Side-chain changes in an antibody Fv modelled against Salisediminibacterium glutaredoxin

Target glutaredoxin: MISEPITVYISKGCPYCEKVIAHLEEHDATFQVKNVSEDDDAFKEWKSINPMGTPLTVKGDRQVLGFSAEKLDALI

Starting Fv: VH: EVQLQESGAELVRPGTSVKMSCKAAGYSFTDYDIGWVKQRPGHGLEWIGDIDPYFGKTNYNEKFKGKATLTADTSSSTAYMQLSSLTSEDSALYYCARALSPGSSQLDYWGQGTLVTVSA VL: DIVMTQSPASLSASVGETVTITCRASENIYFQLTWYQQKQGKSPQLLVYNGEFLLEGVPSRFSGSGSGTQFSLKINSLQPEDFGSYYCQHNGGTPLTFGTGTKLEIK

Predicted complex (target, then binder):
């Protein structure tokens, strides 16, 4: 079973985006960051998943909106 | 279901302070930020600031730094705003409102407003 | 601070008409705009978030569009309950400034 990639969708002026990224880095997670304000393809992806806010952390069918150490740890 | 109940109207004198409350019900209080908005008749809406009730982190509009102080009490699910050194410019209707979602700053559920009247 | 300018400041319309309210940002705010409705004597209510997304329960006759610095709120086939004030707000940084407002009155 191939592990699904983690993607963090961020936006300009996002107050919790840095906190999510720092948390994932501290736990040595592999992830990519996509900026939905500045990247049209990232915006289309995010819109299809959950356009209610950022940061949105996605792994397969699972998602975490905002910052929750417990919920983020469950993805790692 | 989600409800924000603000404290009653205040009639106060210049130079004093006032502290108003915003009691939340129907949701997990610590999961959503609380924003505060000022409305004066004919002046539209001004964002004062917001608070993350879980971490106690605050963001203020620079115009309101030193004027407004935002706090939260998680045990009573209540957010507070204190206004200091009151002047006639502080006479307004003050709303608290809950963020639309975790990680957002759009304001979905609004309280009924607290009217503050500053009178000599 | 990002200045949000709404046009028109006031508008008279009849039930059944279609109206458009505009909001202009002084700098690029991407999609990060919210529309609120405030009926006389009531608290504001969120209509549209992130430029185009309708909050659940908001009638489909409302639609938001635009990006960058130019945004619009369109109301098709006005109903009596649609009269009141409309405000935009950007959500892309501190401070979260509101637009100047548009008062929609019955003709």
């Amino acid at each position: 079973m191939i592990s699904e990639p983690i993607t963090v969708y961020i936006s300009k002026g996002c107050p919790y985006c840095e906190k999510v990224i720092a948390h994932l880095e501290e736990h040595d997670a592999t992830f990519q960051v996509k900026n939905v304000s500045e990247d049209d393809d990232a915006f289309k992806e995010w819109k299809s998943i959950n356009p209610m806010g950022t940061p949105l952390t996605v792994k397969g069918d699972r998602q975490v909106l905002g910052f929750s150490a417990e919920k983020l740890d469950a993805l790692i | 279901e989600v409800q924000l109940q603000e404290s009653g109207a205040e009639l106060v004198r210049p130079g004093t302070s006032v502290k108003m409350s915003c009691k939340a019900a129907g949701y997990s209080f610590t999961d959503y930020d609380i924003g505060w908005v000022k409305q004066r008749p004919g002046h539209g809406l001004e964002w004062i600031g917001d608070i993350d009730p879980y971490f106690g982190k605050t963001n203020y509009n620079e115009k309101f730094k030193g004027k407004a102080t935002l706090t939260a009490d998680t045990s009573s699910s209540t957010a507070y705003m204190q206004l200091s050194s009151l002047t006639s410019e502080d006479s307004a209707l003050y709303y608290c409102a809950r963020a639309l979602s975790p990680g957002s700053s759009q304001l979905d559920y609004w309280g009924q407003g607290t009217l503050v009247t500053v009178s000599a | 601070d990002i200045v949000m300018t709404q046009s028109p400041a006031s508008l008279s319309a009849s039930v059944g008409e279609t109206v458009t309210i505009t909001c202009r940002a002084s700098e690029n705010i991407y999609f990060q705009l919210t529309w609120y409705q405030q009926k006389q004597g009531k608290s504001p209510q969120l209509l549209v978030y992130n430029g185009e997304f309708l909050l659940e329960g908001v009638p489909s006759r409302f639609s938001g569009s635009g990006s960058g610095t130019q945004f619009s709120l369109k109301i098709n086939s006005l109903q009596p309950e649609d009269f009141g004030s409309y405000y935009c707000q950007h959500n892309g940084g501190t401070p979260l400034t509101f637009g100047t407002g548009t008062k929609l009155e019955i003709k």

The site includes helical residues Tyr16, Lys19, Phe43, Trp46 and Lys47, strand residue Leu65, and loops around Lys12, Ser37, Met52 and Phe67. The heavy chain mainly covers Tyr16, Lys19 and Met52, while the light chain runs from Lys12 across Phe43 to Met52. Below, antibody residues are labelled heavy or light, and unlabelled residues are the target's. Numbering is sequential along each chain.

All structures and effects here are computed, not measured. Each variant is built on and compared with the best design so far, which I call the reference.

1. After light F53S, in CDR-L2, predicted affinity is sharply reduced. Light Phe53 lies against Phe43, Lys47 and Pro51, where its ring can cover an aromatic, a lysine's carbon chain and a proline at once. Serine is too small and polar to do that, which probably explains why the variant has no reliable binding pose.

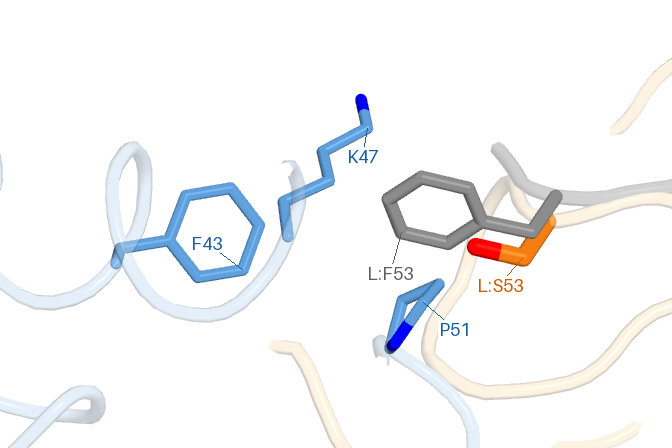
Light F53S near Phe43, Lys47 and Pro51, with the old side chain gray, the new one orange and target residues blue. Only one of the repeated predictions is pictured each time, with dashes for its possible hydrogen bonds; the text counts only contacts that most of the models share.

2. With heavy G103P, in CDR-H3, modelled affinity is lower than the reference's. The glycine only grazes Tyr16, Thr54 and Gly66. Proline packs against Tyr16, but heavy Ser101 loses its hydrogen bond to the Met52 backbone. The rigid ring may force the loop into a less suitable shape.

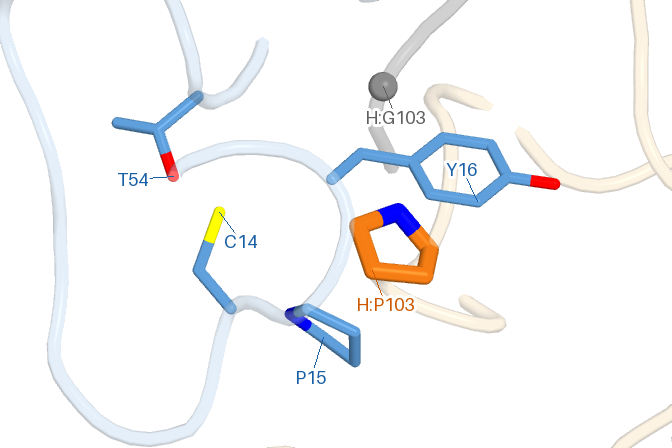
Heavy G103P near Pro15, Tyr16 and Thr54, with the old binder overlaid on the new pose.

3. The variant with heavy F55W, heavy S104P and light N50R is expected to bind far less tightly. In the reference, heavy Phe55 rests on Lys19 and Phe67, heavy Ser104 brushes Met52, and light Asn50 hydrogen-bonds to the Pro51 backbone. No convincing pose emerges with the changes. A larger ring, a stiffer loop or a long cation replacing a compact hydrogen-bonding group could each be responsible.

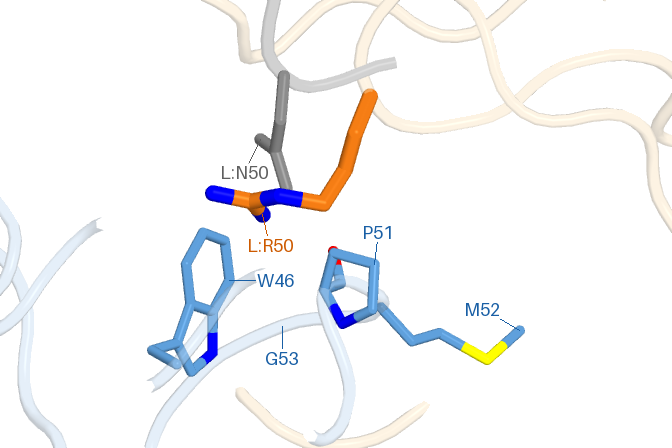
Light N50R near Trp46, Pro51, Met52 and Gly53.

4. After heavy S101F, heavy G103T and light F31N, the Fv is predicted to hold the target much more loosely. This removes the serine hydroxyl at Met52, crowds the glycine position, and strips away the CDR-L1 ring that packs on Val36, Ser37, Phe43 and Trp46. The complex cannot be modelled with confidence, and no one change can be singled out.

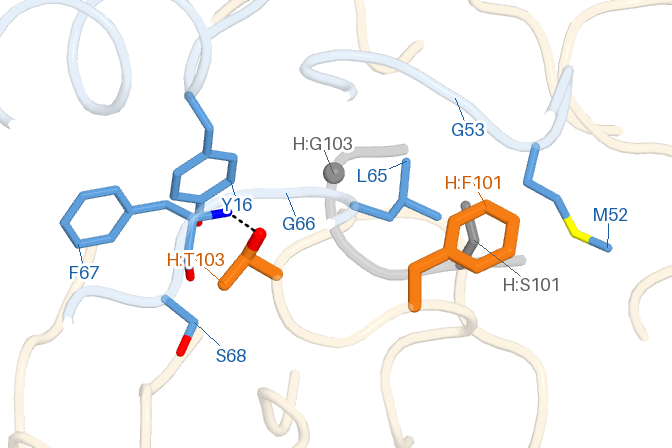
Heavy S101F and G103T near Tyr16, Met52, Gly53 and Leu65.

5. The effect of light Q32L, in CDR-L1, is a predicted weakening of binding. Glutamine hydrogen-bonds to both the Lys12 backbone and Ser37. Leucine packs against Lys12 but can make neither bond, so this spot seems to need a polar tip.

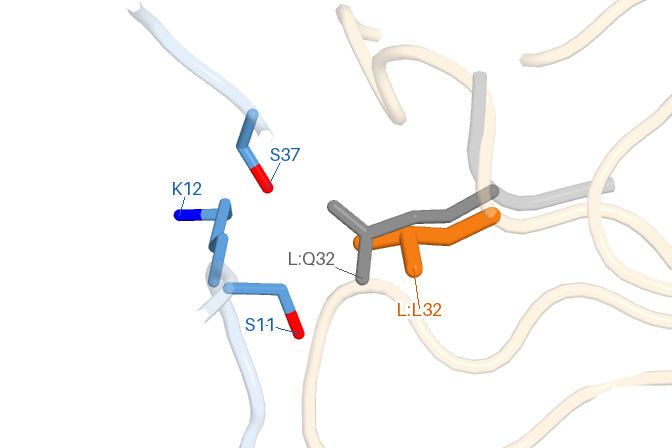
Light Q32L near Ser11, Lys12 and Ser37.

6. For heavy G103A, the computed verdict is unfavorable. Like proline, alanine turns a glancing touch into packing on Tyr16, without benefit. Since even a methyl group costs something, I suspect the loop needs glycine's small size or backbone freedom, although the contacts alone don't show why.

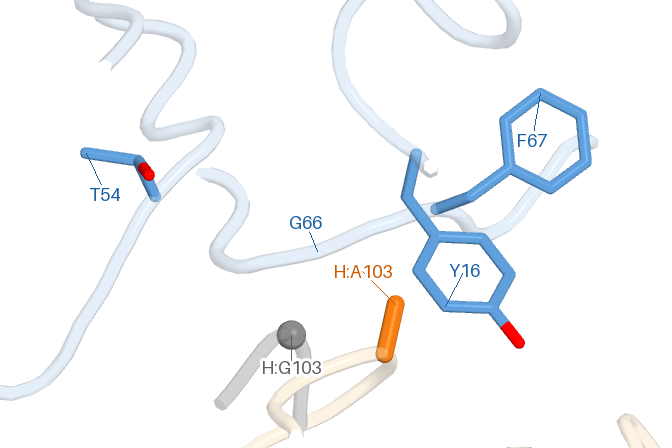
Heavy G103A near Tyr16, Thr54, Gly66 and Phe67.

7. After heavy K57E, in CDR-H2, predicted affinity is improved. The original lysine makes no lasting target contact, whereas glutamate forms a salt bridge with Lys19. Replacing a like charge with an opposite one is the likely source of the gain. This variant becomes the reference.

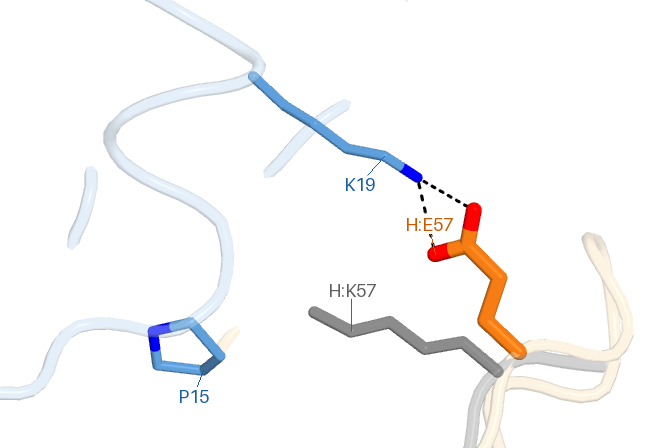
Heavy K57E near Pro15 and Lys19.

8. With heavy S101R, in CDR-H3, modelled affinity is far lower. Serine packs on Met52 and hydrogen-bonds to its backbone; arginine gives up both and lies against Gly53 and Leu65. Heavy Asp52 gains a salt bridge with Lys19, but that does not compensate. A small hydrogen-bonding side chain apparently fits beside Met52 much better than a long charged one.

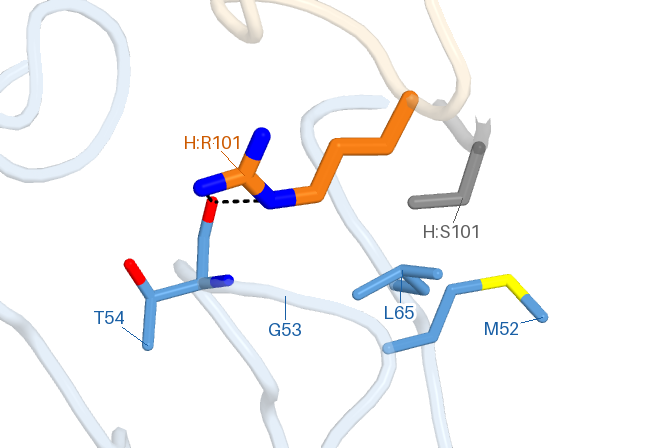
Heavy S101R near Met52, Gly53, Thr54 and Leu65.

9. The light G92Q variant, in CDR-L3, is expected to bind about as well as the reference. Glycine hardly reaches Lys12, while glutamine packs against it. There seems to be room for a side chain, but this added contact brings no clear benefit, and the change is not kept.

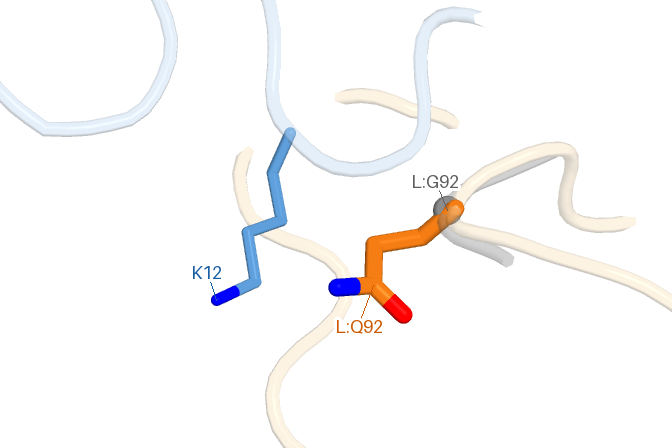
Light G92Q beside Lys12.

10. After heavy P102M, the modelled hold on the target is looser. Proline packs on Leu65, but methionine goes to Tyr16 instead. Neighbouring heavy Ser101 shifts to Leu65 and loses both its packing and its hydrogen bond at Met52. The proline probably helps shape CDR-H3 so that the serine stays in place.

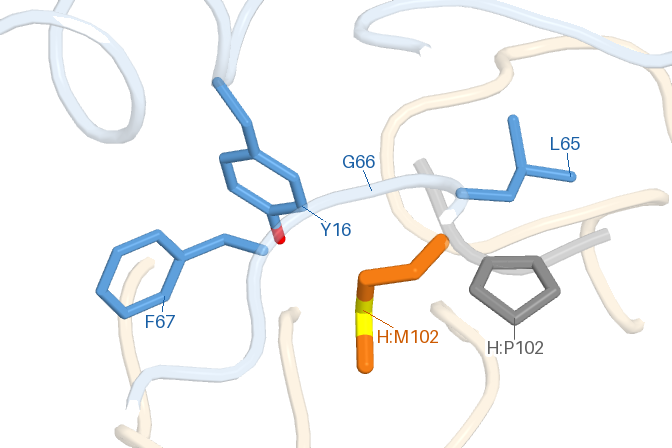
Heavy P102M near Tyr16, Leu65, Gly66 and Phe67.

11. Together, heavy S101M, light F31I and light G92L cause a large predicted loss of binding. No dependable pose remains. Methionine lacks the serine's hydroxyl, isoleucine may not cover Phe43 and Trp46 as a flat ring does, and leucine adds bulk near Lys12. The first two positions make the substantial contacts, so they are my suspects, but the effects cannot be separated.

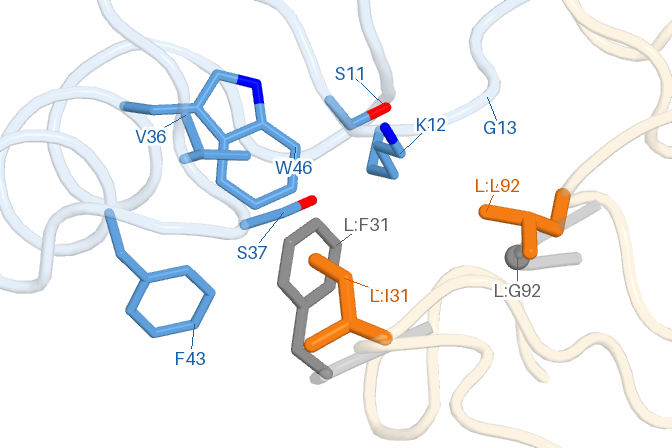
Light F31I and G92L near Lys12, Val36, Phe43 and Trp46.

12. For light G92V, the computed verdict is favorable. Valine only skims Lys12 and Gly13, so the contacts don't really explain the gain. As glutamine packs here to no advantage, valine's branched shape may instead help by steadying CDR-L3. This is the new reference.

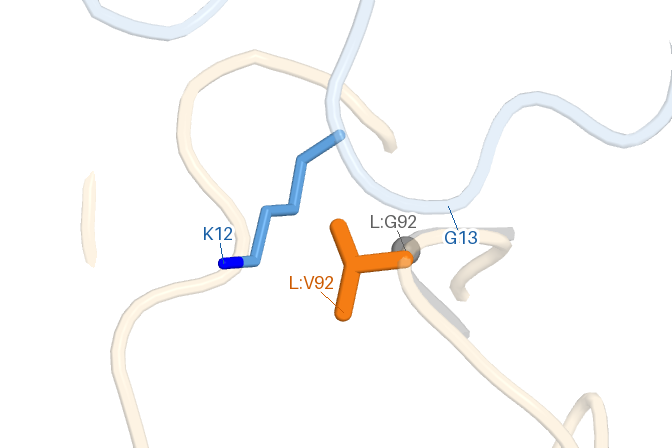
Light G92V beside Lys12 and Gly13.

13. After heavy S28T, heavy Y54Q and light Q32K, predicted affinity is reduced. Heavy position 28 stays clear of the target, and heavy Gln54 just touches Phe67, where the tyrosine had no stable contact. Light Lys32 keeps the hydrogen bond to the Lys12 backbone and trades Ser37 for Ser11, while light Tyr30 loses its packing on Glu38. These shifts do not reveal which change does the harm.

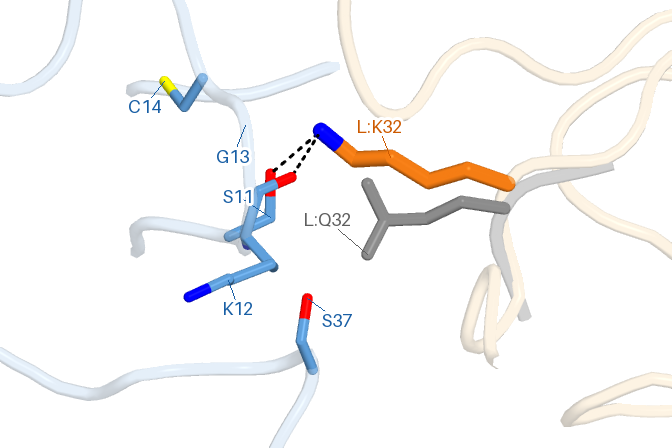
Light Q32K, from variant 13, near Ser11, Lys12 and Ser37.

14. With heavy D33F, heavy S105V and light Q32K, modelled affinity is higher. In CDR-H1, heavy Phe33 gives up the aspartate's hydrogen bond to Tyr16 but packs on both Pro15 and Tyr16, good partners for an aromatic ring. Heavy Phe55 picks up packing on Tyr16 and Lys19, and heavy Val105 brushes Pro15, where serine made no regular contact. Light Lys32 behaves as in variant 13, again with light Tyr30 leaving Glu38. The added nonpolar packing is a plausible explanation, but no change is isolated. All three carry into the new reference.

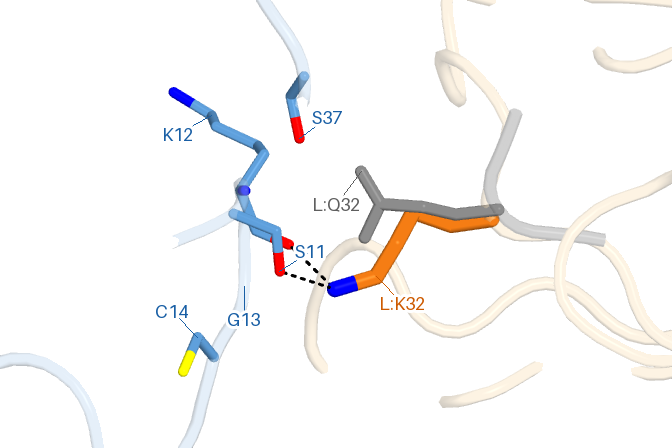
Light Q32K, from variant 14, near Ser11, Lys12 and Ser37.

15. The light Y30D variant, in CDR-L1, is expected to bind less tightly. Tyrosine packs on Lys12 and Ser37. Aspartate keeps Ser37 and adds a hydrogen bond to it, but loses Lys12, and light Phe31 also comes away from Ser37. No salt bridge to Lys12 forms, so the ring's coverage seems more useful than a negative charge.

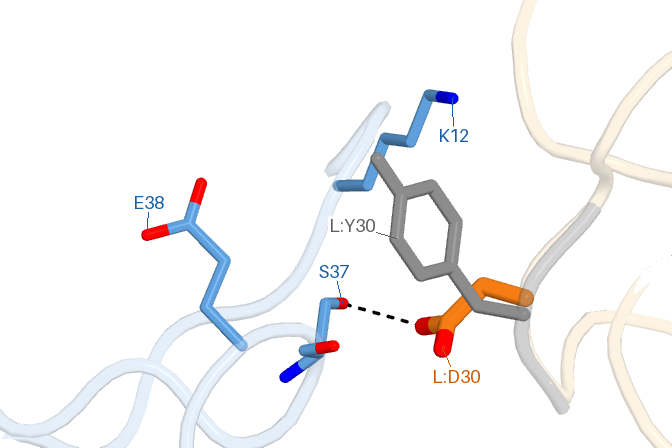
Light Y30D near Lys12, Ser37 and Glu38.

The best design overall is variant 14, carrying heavy D33F, K57E and S105V with light Q32K and G92V. It has a confidently modelled interface and is predicted to bind far better than the starting Fv.

Final Fv: VH: EVQLQESGAELVRPGTSVKMSCKAAGYSFTDYFIGWVKQRPGHGLEWIGDIDPYFGETNYNEKFKGKATLTADTSSSTAYMQLSSLTSEDSALYYCARALSPGSVQLDYWGQGTLVTVSA VL: DIVMTQSPASLSASVGETVTITCRASENIYFKLTWYQQKQGKSPQLLVYNGEFLLEGVPSRFSGSGSGTQFSLKINSLQPEDFGSYYCQHNVGTPLTFGTGTKLEIK

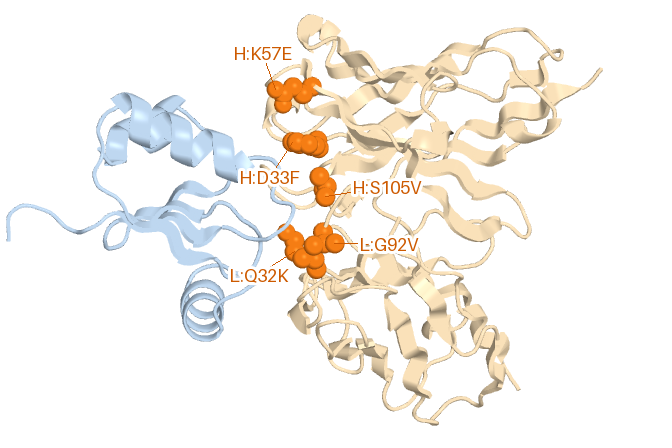
The final complex, with the target pale blue, the binder pale orange and side chains that differ from the start as orange spheres.

So what does this target want? The predictions favor aromatic coverage of its nonpolar surfaces: light Phe53 on Phe43, Lys47 and Pro51, and light Tyr30 on Lys12 and Ser37. The best design also has light Phe31 against Phe43 and Trp46, and heavy Phe33 and Phe55 around Tyr16, though none of these is tested alone. Around those rings, the models favor an acid at heavy 57 facing Lys19, a hydrogen-bond donor at light 32 for the Lys12 backbone, and valine at light 92. Light Glu52 pairing with Lys47 and light Asn50 bonding to Pro51 persist from the start.

In CDR-H3, the predictions favor keeping heavy Ser101, Pro102 and Gly103, with the serine bonded to the Met52 backbone. They argue against adding bulk to that stretch, replacing contacting rings with small polar residues, or trading hydrogen bonds at light 32 for a purely nonpolar side chain.